Edits to a minibinder against a Pallidibacillus antibiotic biosynthesis monooxygenase

The starting design is a 73-residue minibinder that lies with one strand along an exposed strand of its target, an antibiotic biosynthesis monooxygenase from Pallidibacillus. All structures and binding effects here are predictions from computer models of the interface, not measurements.

Target sequence: MTYAFITTGTKDFMLTLLKKFSTENLKFLRHRDHALLYHETTKKTIFQAPRRYEIIEKTGEFPDKGLAVLHYIPVVDEFRPVFEYRMKNRPKHLNTTPGFLTSRTLRPLQSNTYLIITCWENRLHYESSKITDKIMESLGEEKSIEINQVKMYAGPSYIREYTIGIKDDTEEA

Starting design: MKTIKKIKVKNKKGNKRELDIEYDENGNIVKLTVNAKLQDDDGESDPITYLLPGPKEVAEKYLKQIIEHVKSE

Structure prediction before any mutation:
């Protein structure tokens, strides 16, 4: 069973943790002065107080550069099996999508919020893919009047976008 | 054709956030982006894009809730 652990903080503090645990396979996701460390492992977490997930679906290797799109979906606990069934059965054409690198579906172990991560070569490929719209369409049968009667979601889903890696492209030289 | 309305919301501390409300061609709210004014190392300046599909009444309820949350920060 493979877990994913996430911790967040200032870019400088997260760089300190990255260097301290340089033997671990940590992925550094950044936006401005904020950063996120992502750790896939079968072992115990190295983080003090991480967000904890189980990886229930994965495609591709998590890259060291590119764009990471984190799609958070709050699900009412009693409807988690229905949600997971729909996610398992959604159309999956990502392997043929230009610029697609990676997908992860993460089941929360502490909260009610699932996390879908997709990674892309660049923003243009991500935007052209329409992947967020496709995910919402797969879940969108809840948009009918019946959605209000069943109420599978604990709130609106939301997206955060990160650049993968510690360096800007100009620093690769 | 989609339409984006921009509004500013001030919290109790006087900090302003800019919100982008996206509408579809039928006038339904489909997305809300809470932009933050990055002022140094506050770290919570990252944009958050809420996806508000579904019945108009549900999307408007979420919009109001998110605006009230921003005001209460």
């Amino acid at each position: 069973m493979t877990y994913a652990f996430i911790t967040t903080g200032t870019k400088d503090f997260m760089l300190t943790l990255l260097k301290k645990f340089s033997t671990e396979n940590l992925k550094f996701l950044r936006h401005r002065d904020h950063a996120l460390l992502y750790h896939e492992t079968t072992k115990k977490t190295i983080f003090q107080a991480p967000r904890r997930y189980e990886i229930i679906e994965k495609t591709g290797e998590f890259p060291d550069k590119g764009l990471a799109v984190l799609h958070y979906i709050p699900v009412v606990d009693e409807f988690r099996p229905v949600f997971e069934y729909r996610m398992k059965n959604r159309p999956k054409h990502l392997n043929t999508t230009p610029g697609f690198l990676t997908s992860r579906t993460l089941r929360p172990l502490q909260s009610n919020t699932y996390l879908i991560i997709t990674c892309w070569e660049n923003r243009l490929h991500y935007e052209s893919s329409k992947i967020t719209d496709k995910i919402m369409e797969s879940l969108g049968e809840e948009k009918s009047i019946e959605i209000n009667q069943v109420k599978m979601y604990a709130g609106p889903s939301y997206i955060r976008e990160y650049t993968i890696g510690i360096k800007d492209d100009t620093e690769e030289a | 054709m989609k339409t984006i309305k921009k509004i500013k919301v001030k919290n109790k501390k006087g900090n302003k956030r800019e919100l982008d409300i996206e509408y579809d061609e039928n006038g339904n709210i489909v997305k809300l982006t809470v932009n933050a004014k990055l002022q140094d190392d506050d770290g919570e300046s990252d944009p958050i894009t809420y996806l508000l599909p579904g019945p108009k009444e549900v999307a408007e309820k979420y919009l109001k809730q998110i605006i009230e949350h921003v005001k209460s920060e």

The binder's fourth strand forms backbone hydrogen bonds from T49 to target I159 and from L51 to target S157. The L51 side chain sits among target H71, T132, M136 and I159, while binder I48 and Y50 cover target Y158. Ahead of the strand, binder G43 hydrogen bonds to target H34, E44 forms a salt bridge with target R160, and D46 and P47 rest against target H31. Beyond it, binder L52 and the helix residue Y62 meet the target loop around P156, and P53 lies on target M136.

The binder with P55->Y is predicted to be a weaker hit than the starting design. P55, in the loop after the pairing strand, only grazes target K143, and the tyrosine variant cannot be placed reliably on the target. So slight a contact does not explain the loss, although proline may help to set the shape of the loop. The edit is dropped.

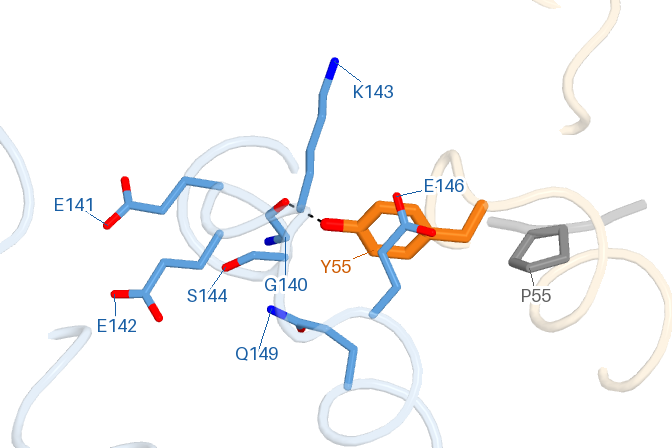
Binder edit P55->Y near target K143 and E146, with the old side chain in gray, the new one in orange and target residues in blue. The close-ups each come from a single predicted structure, whose polar contacts are dashed; some don't hold up in repeat predictions, and the text doesn't count them.

If P53->I goes ahead, the starting design is expected to remain the better binder. P53 lies against target M136 in the same binder loop. Isoleucine could in principle offer that methionine a similar nonpolar surface, but the model finds no dependable pose. Hydrophobic character alone appears insufficient here, and the edit is not kept.

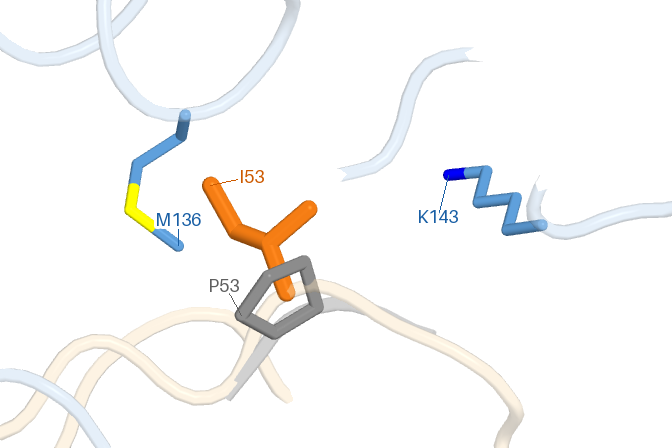
Binder edit P53->I beside target M136 and K143.

Once E44->Q and Y62->S are introduced together, the predicted interaction weakens sharply. Glutamine lacks the charge that E44 uses to pair with target R160, and serine lacks the ring that Y62 lays over target G155 and P156. The variant has no well-defined placement. Either edit could be responsible, and both are discarded.

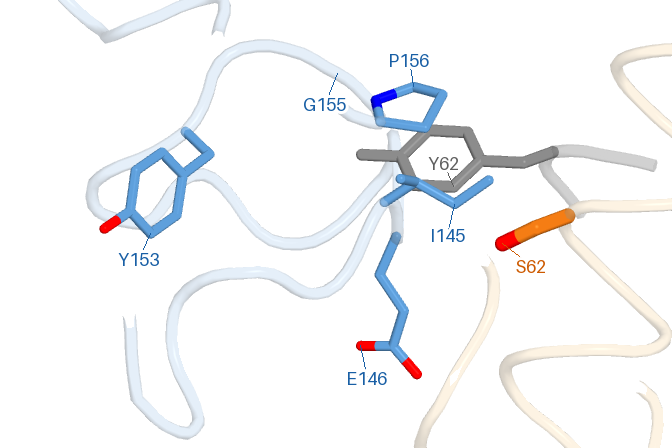
Binder edit Y62->S near target Y153, G155 and P156.

The binder with P53->K is a stronger predicted hit than the starting design. The lysine gives up the proline's contact with target M136 and finds no steady partner of its own. Elsewhere, binder D46 gains a backbone hydrogen bond to target R160, and L51 now also rests against target S157. The benefit may therefore come from how the strand seats, though the contacts do not show why lysine allows this and isoleucine does not. This becomes the best design so far.

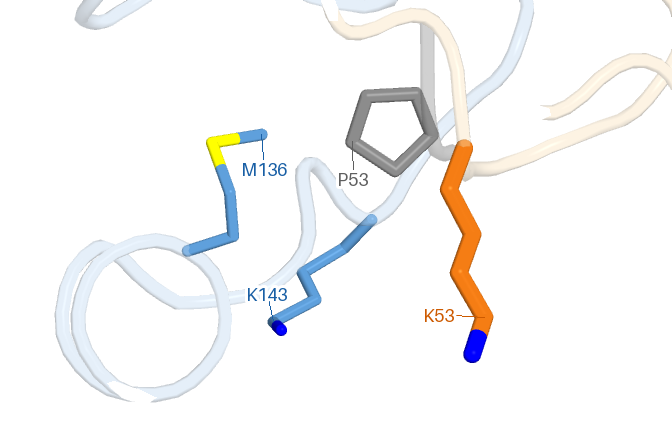
Binder edit P53->K beside target M136 and K143.

If E44->A goes ahead, the best design so far is expected to be roughly matched as a binder. With K53 in place, E44 no longer pairs with target R160 and merely brushes target H34, as does the alanine. The backbone hydrogen bond from binder G43 to that histidine disappears without evident cost. The glutamate seems dispensable in this setting, but removing it brings no advantage, so E44 stays.

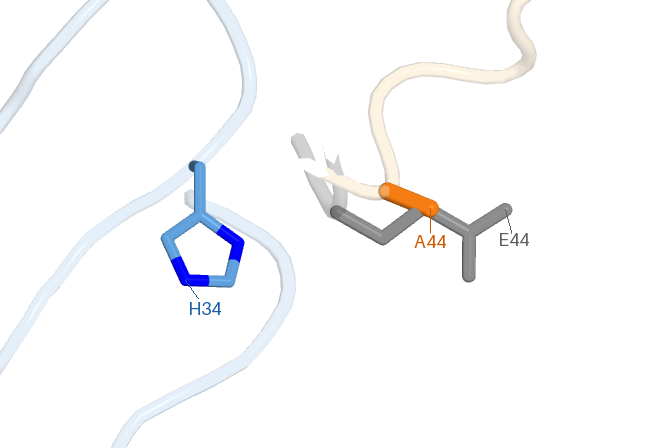
Binder edit E44->A next to target H34.

Once L52->M is introduced, the modelled interaction weakens greatly. Both side chains lie against target P156 from the loop just past the strand. Binder K53 gains contact with target M136 and binder V58 with target I145, but the D46 hydrogen bond to target R160 and the L51 contact with target S157 are lost. These are the contacts that arrived with K53, which suggests that the longer, more flexible methionine disturbs the seating of the strand. L52 is retained.

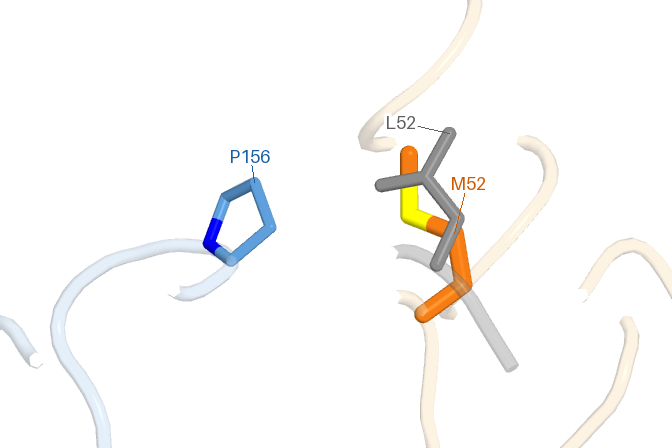
Binder edit L52->M against target P156.

The binder with L51->V is predicted to be a far weaker hit than the best design so far. L51 reaches from the pairing strand to target H71, T132, M136, S157 and I159, and the valine variant has no reliable pose. Valine suits a strand well, but it is shorter and branches next to the backbone, so it probably leaves this largely nonpolar pocket underfilled. The edit is rejected.

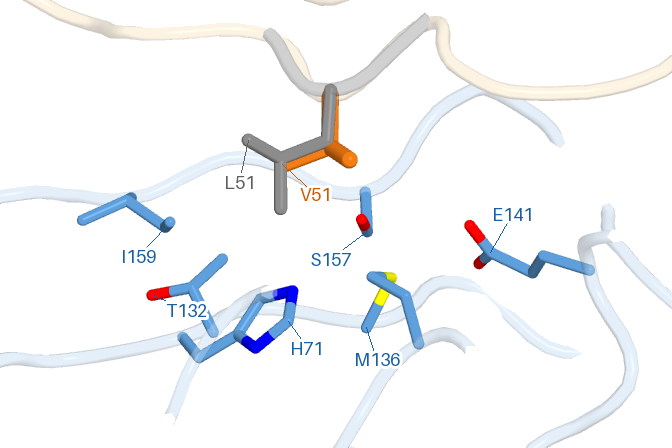
Binder edit L51->V among target H71, T132, M136, S157 and I159.

If E44->G and L51->N go ahead, the best design so far is expected to be the better binder by a wide margin. The model cannot settle on a placement for this variant. Asparagine is close to leucine in size but would bring a polar amide into the pocket beside target M136 and I159. That is the likelier cause, since E44 only skims target H34 and tolerates alanine, but extra loop flexibility from glycine cannot be excluded. Neither edit is kept.

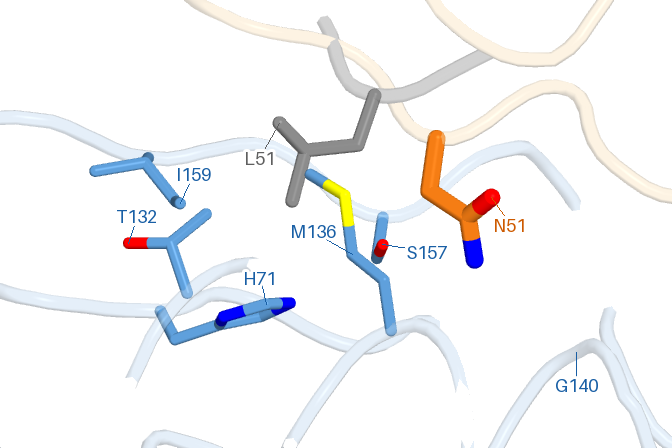
Binder edit L51->N among target H71, T132, M136 and I159.

Once Y50->F and Y62->Q are introduced, the computed interaction weakens severely, and the binder's position becomes uncertain. Phenylalanine keeps the ring that Y50 sets against target Y158 and loses only the hydroxyl. Glutamine removes the ring over target G155 and P156 altogether. Together with the serine candidate, this hints that binder position 62 needs an aromatic face, although neither candidate isolates it. Both tyrosines stay.

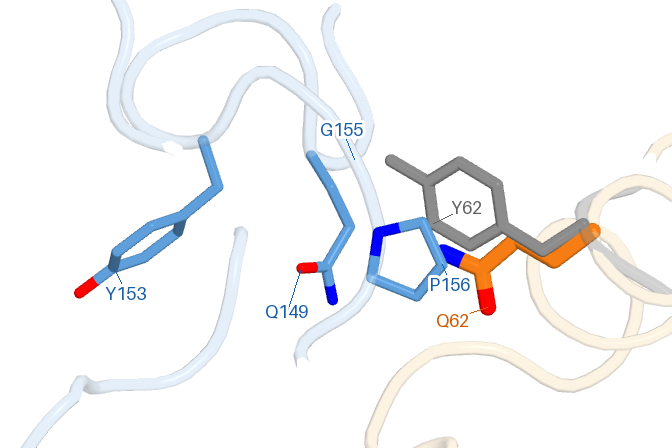
Binder edit Y62->Q near target Y153, G155 and P156, with the variant laid onto the earlier design's pose.

The binder with L51->Y is a far weaker predicted hit than the best design so far. The leucine's contacts in the pocket give way to a complex that cannot be modelled with confidence. A rigid ring with a polar tip is probably too large for the space between target H71, T132, M136 and I159. Neither a smaller nor a larger side chain has replaced the leucine successfully, and it remains.

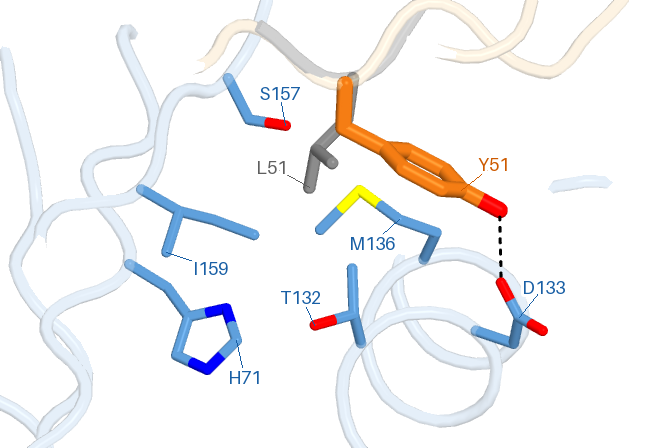
Binder edit L51->Y among target H71, T132, M136 and I159.

If A36->S and D46->Q go ahead, the best design so far is expected to be about equalled. Binder loop position 36 makes only glancing contact with target R32 as either residue. D46 rests on target H34 and has a backbone hydrogen bond to target R160, whereas the longer glutamine hydrogen bonds to target H34 and Y162 and lies against both, as well as R160. This richer set of contacts yields no net gain, perhaps because exposed polar groups are served equally well by water. The edits are not carried forward.

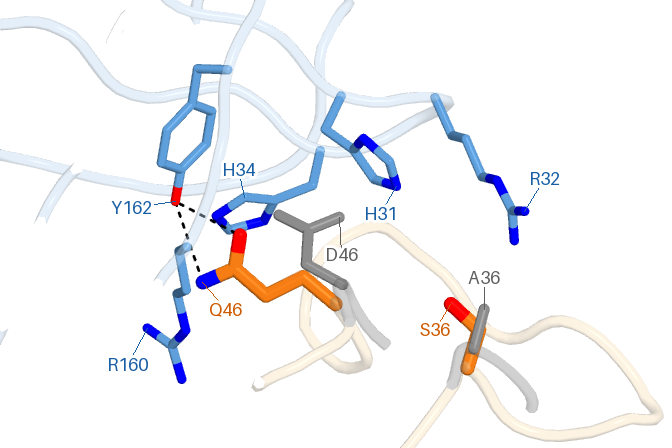
Binder edits D46->Q and A36->S near target H31, R32, H34, R160 and Y162.

Once P47->R is introduced, the predicted interaction strengthens. P47 lies against target H31 at the start of the pairing strand. The arginine instead comes close to target R123, a normally unfavorable meeting of like charges, and the D46 hydrogen bond to target R160 is lost. These contacts do not account for the improvement. One possibility is that removing proline lets the backbone adopt a more regular strand. R47 joins K53 in the best design so far.

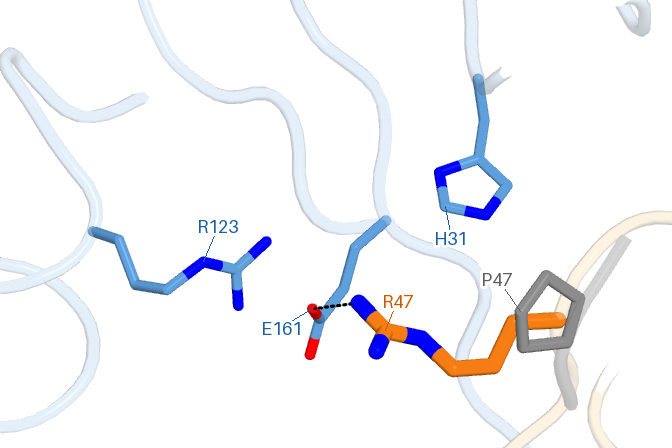
Binder edit P47->R near target H31, R123 and E161.

The binder with A36->S and K53->R is predicted to be a weaker hit than the best design so far. Serine loses the faint contact of A36 with target R32. Arginine forms a salt bridge with target D133, where the lysine only grazes target M136. The new charge pair evidently does not ensure a better interface, though the cost cannot be assigned to either edit alone. Both are dropped.

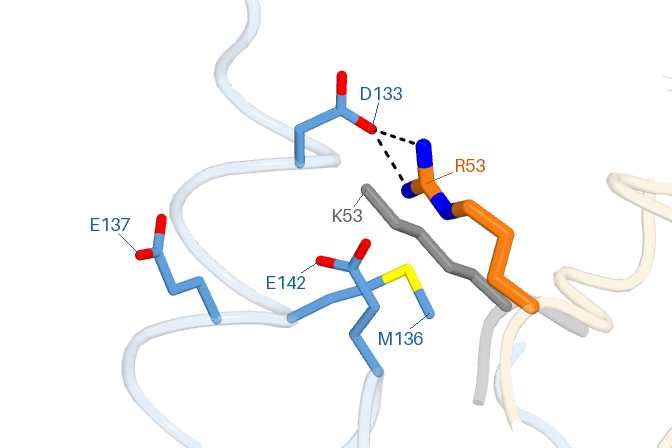
Binder edit K53->R near target D133, M136 and E137.

If T49->L goes ahead, the best design so far is expected to remain much the better binder. The leucine preserves the backbone hydrogen bond to target I159 and adds side-chain contact with it, and binder I66 gains contact with target P156. Nothing in these changes explains so large a loss. Threonine's branched side chain favors strand geometry, which may matter more here than added nonpolar surface. T49 stays.

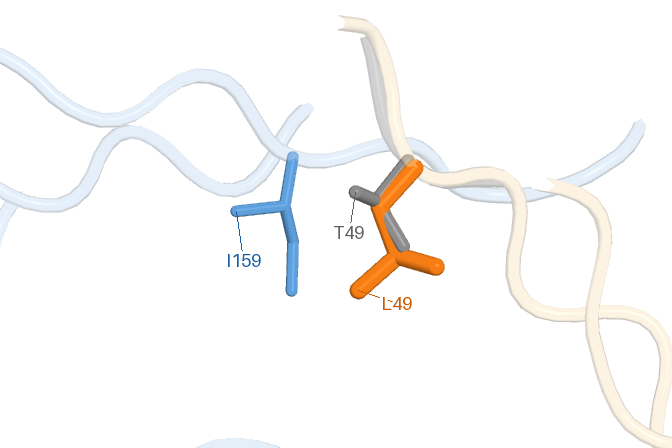
Binder edit T49->L beside target I159.

Once D41->S and Y62->W are introduced, the modelled interaction strengthens. Tryptophan covers target G155 and P156 as tyrosine does, with a broader ring that plausibly suits the exposed glycine backbone and the proline. In the binder loop, D41 is just within reach of target D33, whereas serine brushes target R32, so a mild repulsion may be relieved. The pose also shifts, and binder D46 gains a salt bridge with target R32. The credit cannot be divided, and both edits enter the best design so far.

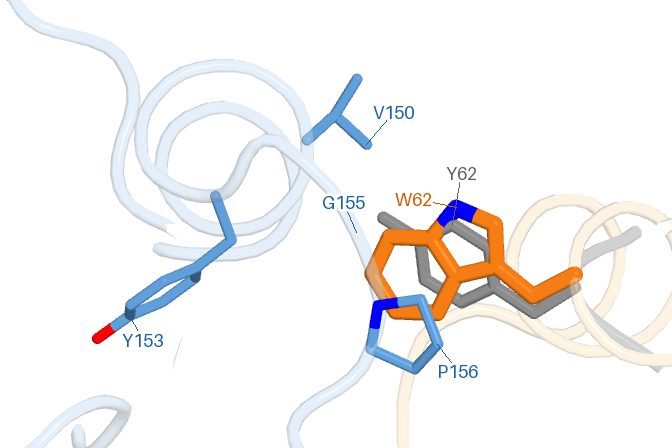
Binder edit Y62->W near target V150, Y153, G155 and P156.

The binder with I66->W is a far weaker predicted hit than the best design so far. I66, one helical turn from W62, also rests against target P156. The variant has no trustworthy pose, possibly because a second bulky ring crowds the proline or the binder's own core. The edit is discarded.

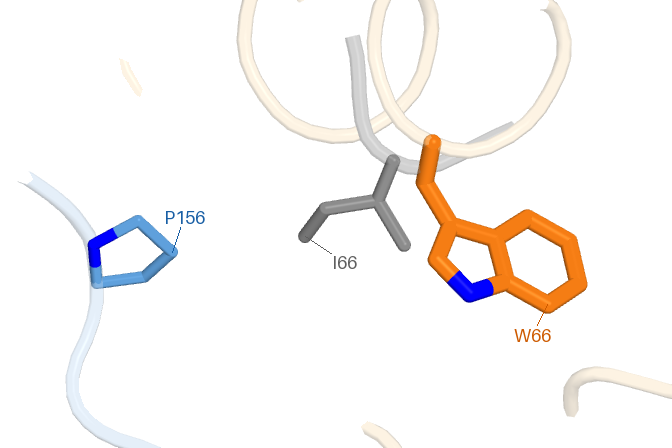
Binder edit I66->W beside target P156, with the variant laid onto the earlier design's pose.

If L51->I and P55->Y go ahead, the best design so far is expected to stay the better binder. Isoleucine keeps the backbone hydrogen bond to target S157 and the contacts with T132, M136 and I159, but no longer reaches H71. The tyrosine lies on target M136, whereas P55 meets target E146. The pose shifts, and binder A36, G43 and D46 lose their polar links to target R32 and H34. Either edit may contribute, since P55->Y was already unfavorable alone in the starting design, and neither is kept.

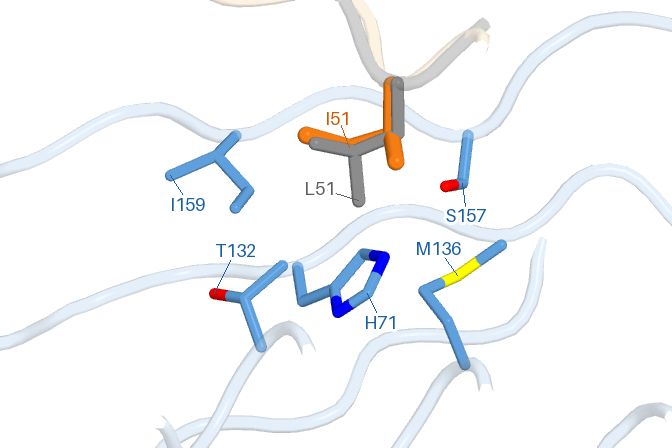
Binder edit L51->I among target H71, T132, M136, S157 and I159.

The best design overall carries D41->S, P47->R, P53->K and Y62->W. It is predicted to bind far better than the starting design, and its interface is modelled with confidence.

Final design: MKTIKKIKVKNKKGNKRELDIEYDENGNIVKLTVNAKLQDSDGESDRITYLLKGPKEVAEKWLKQIIEHVKSE

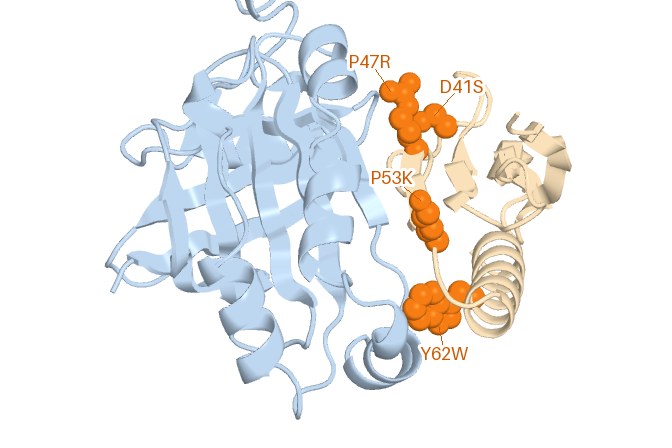
The final complex, with the target in pale blue, the binder in pale orange and the side chains that differ from the start as orange spheres.

The predictions favor a binder strand that pairs with target S157 and I159, with threonine at position 49 and with I48 and Y50 covering target Y158. Leucine at 51 is preferred for the pocket formed by target H71, T132, M136 and I159, where smaller, larger, polar and differently branched replacements all fare worse, alone or with a second edit. Target G155 and P156 appear to want a broad aromatic ring at binder position 62, flanked by L52 and I66. Binder P55 and V58 extend this surface to target E146 and V150.

At the other end, binder A36, L38, G43 and D46 hold target R32 and H34, while position 44 seems to need no charge. Arginine at 47, which lies against target H31 in the final model, and lysine at 53 are favored over proline for reasons the contacts leave open. The predictions argue against methionine at 52, isoleucine at 53, tyrosine at 55, tryptophan at 66 and leucine at 49, and against assuming that an added contact means tighter binding.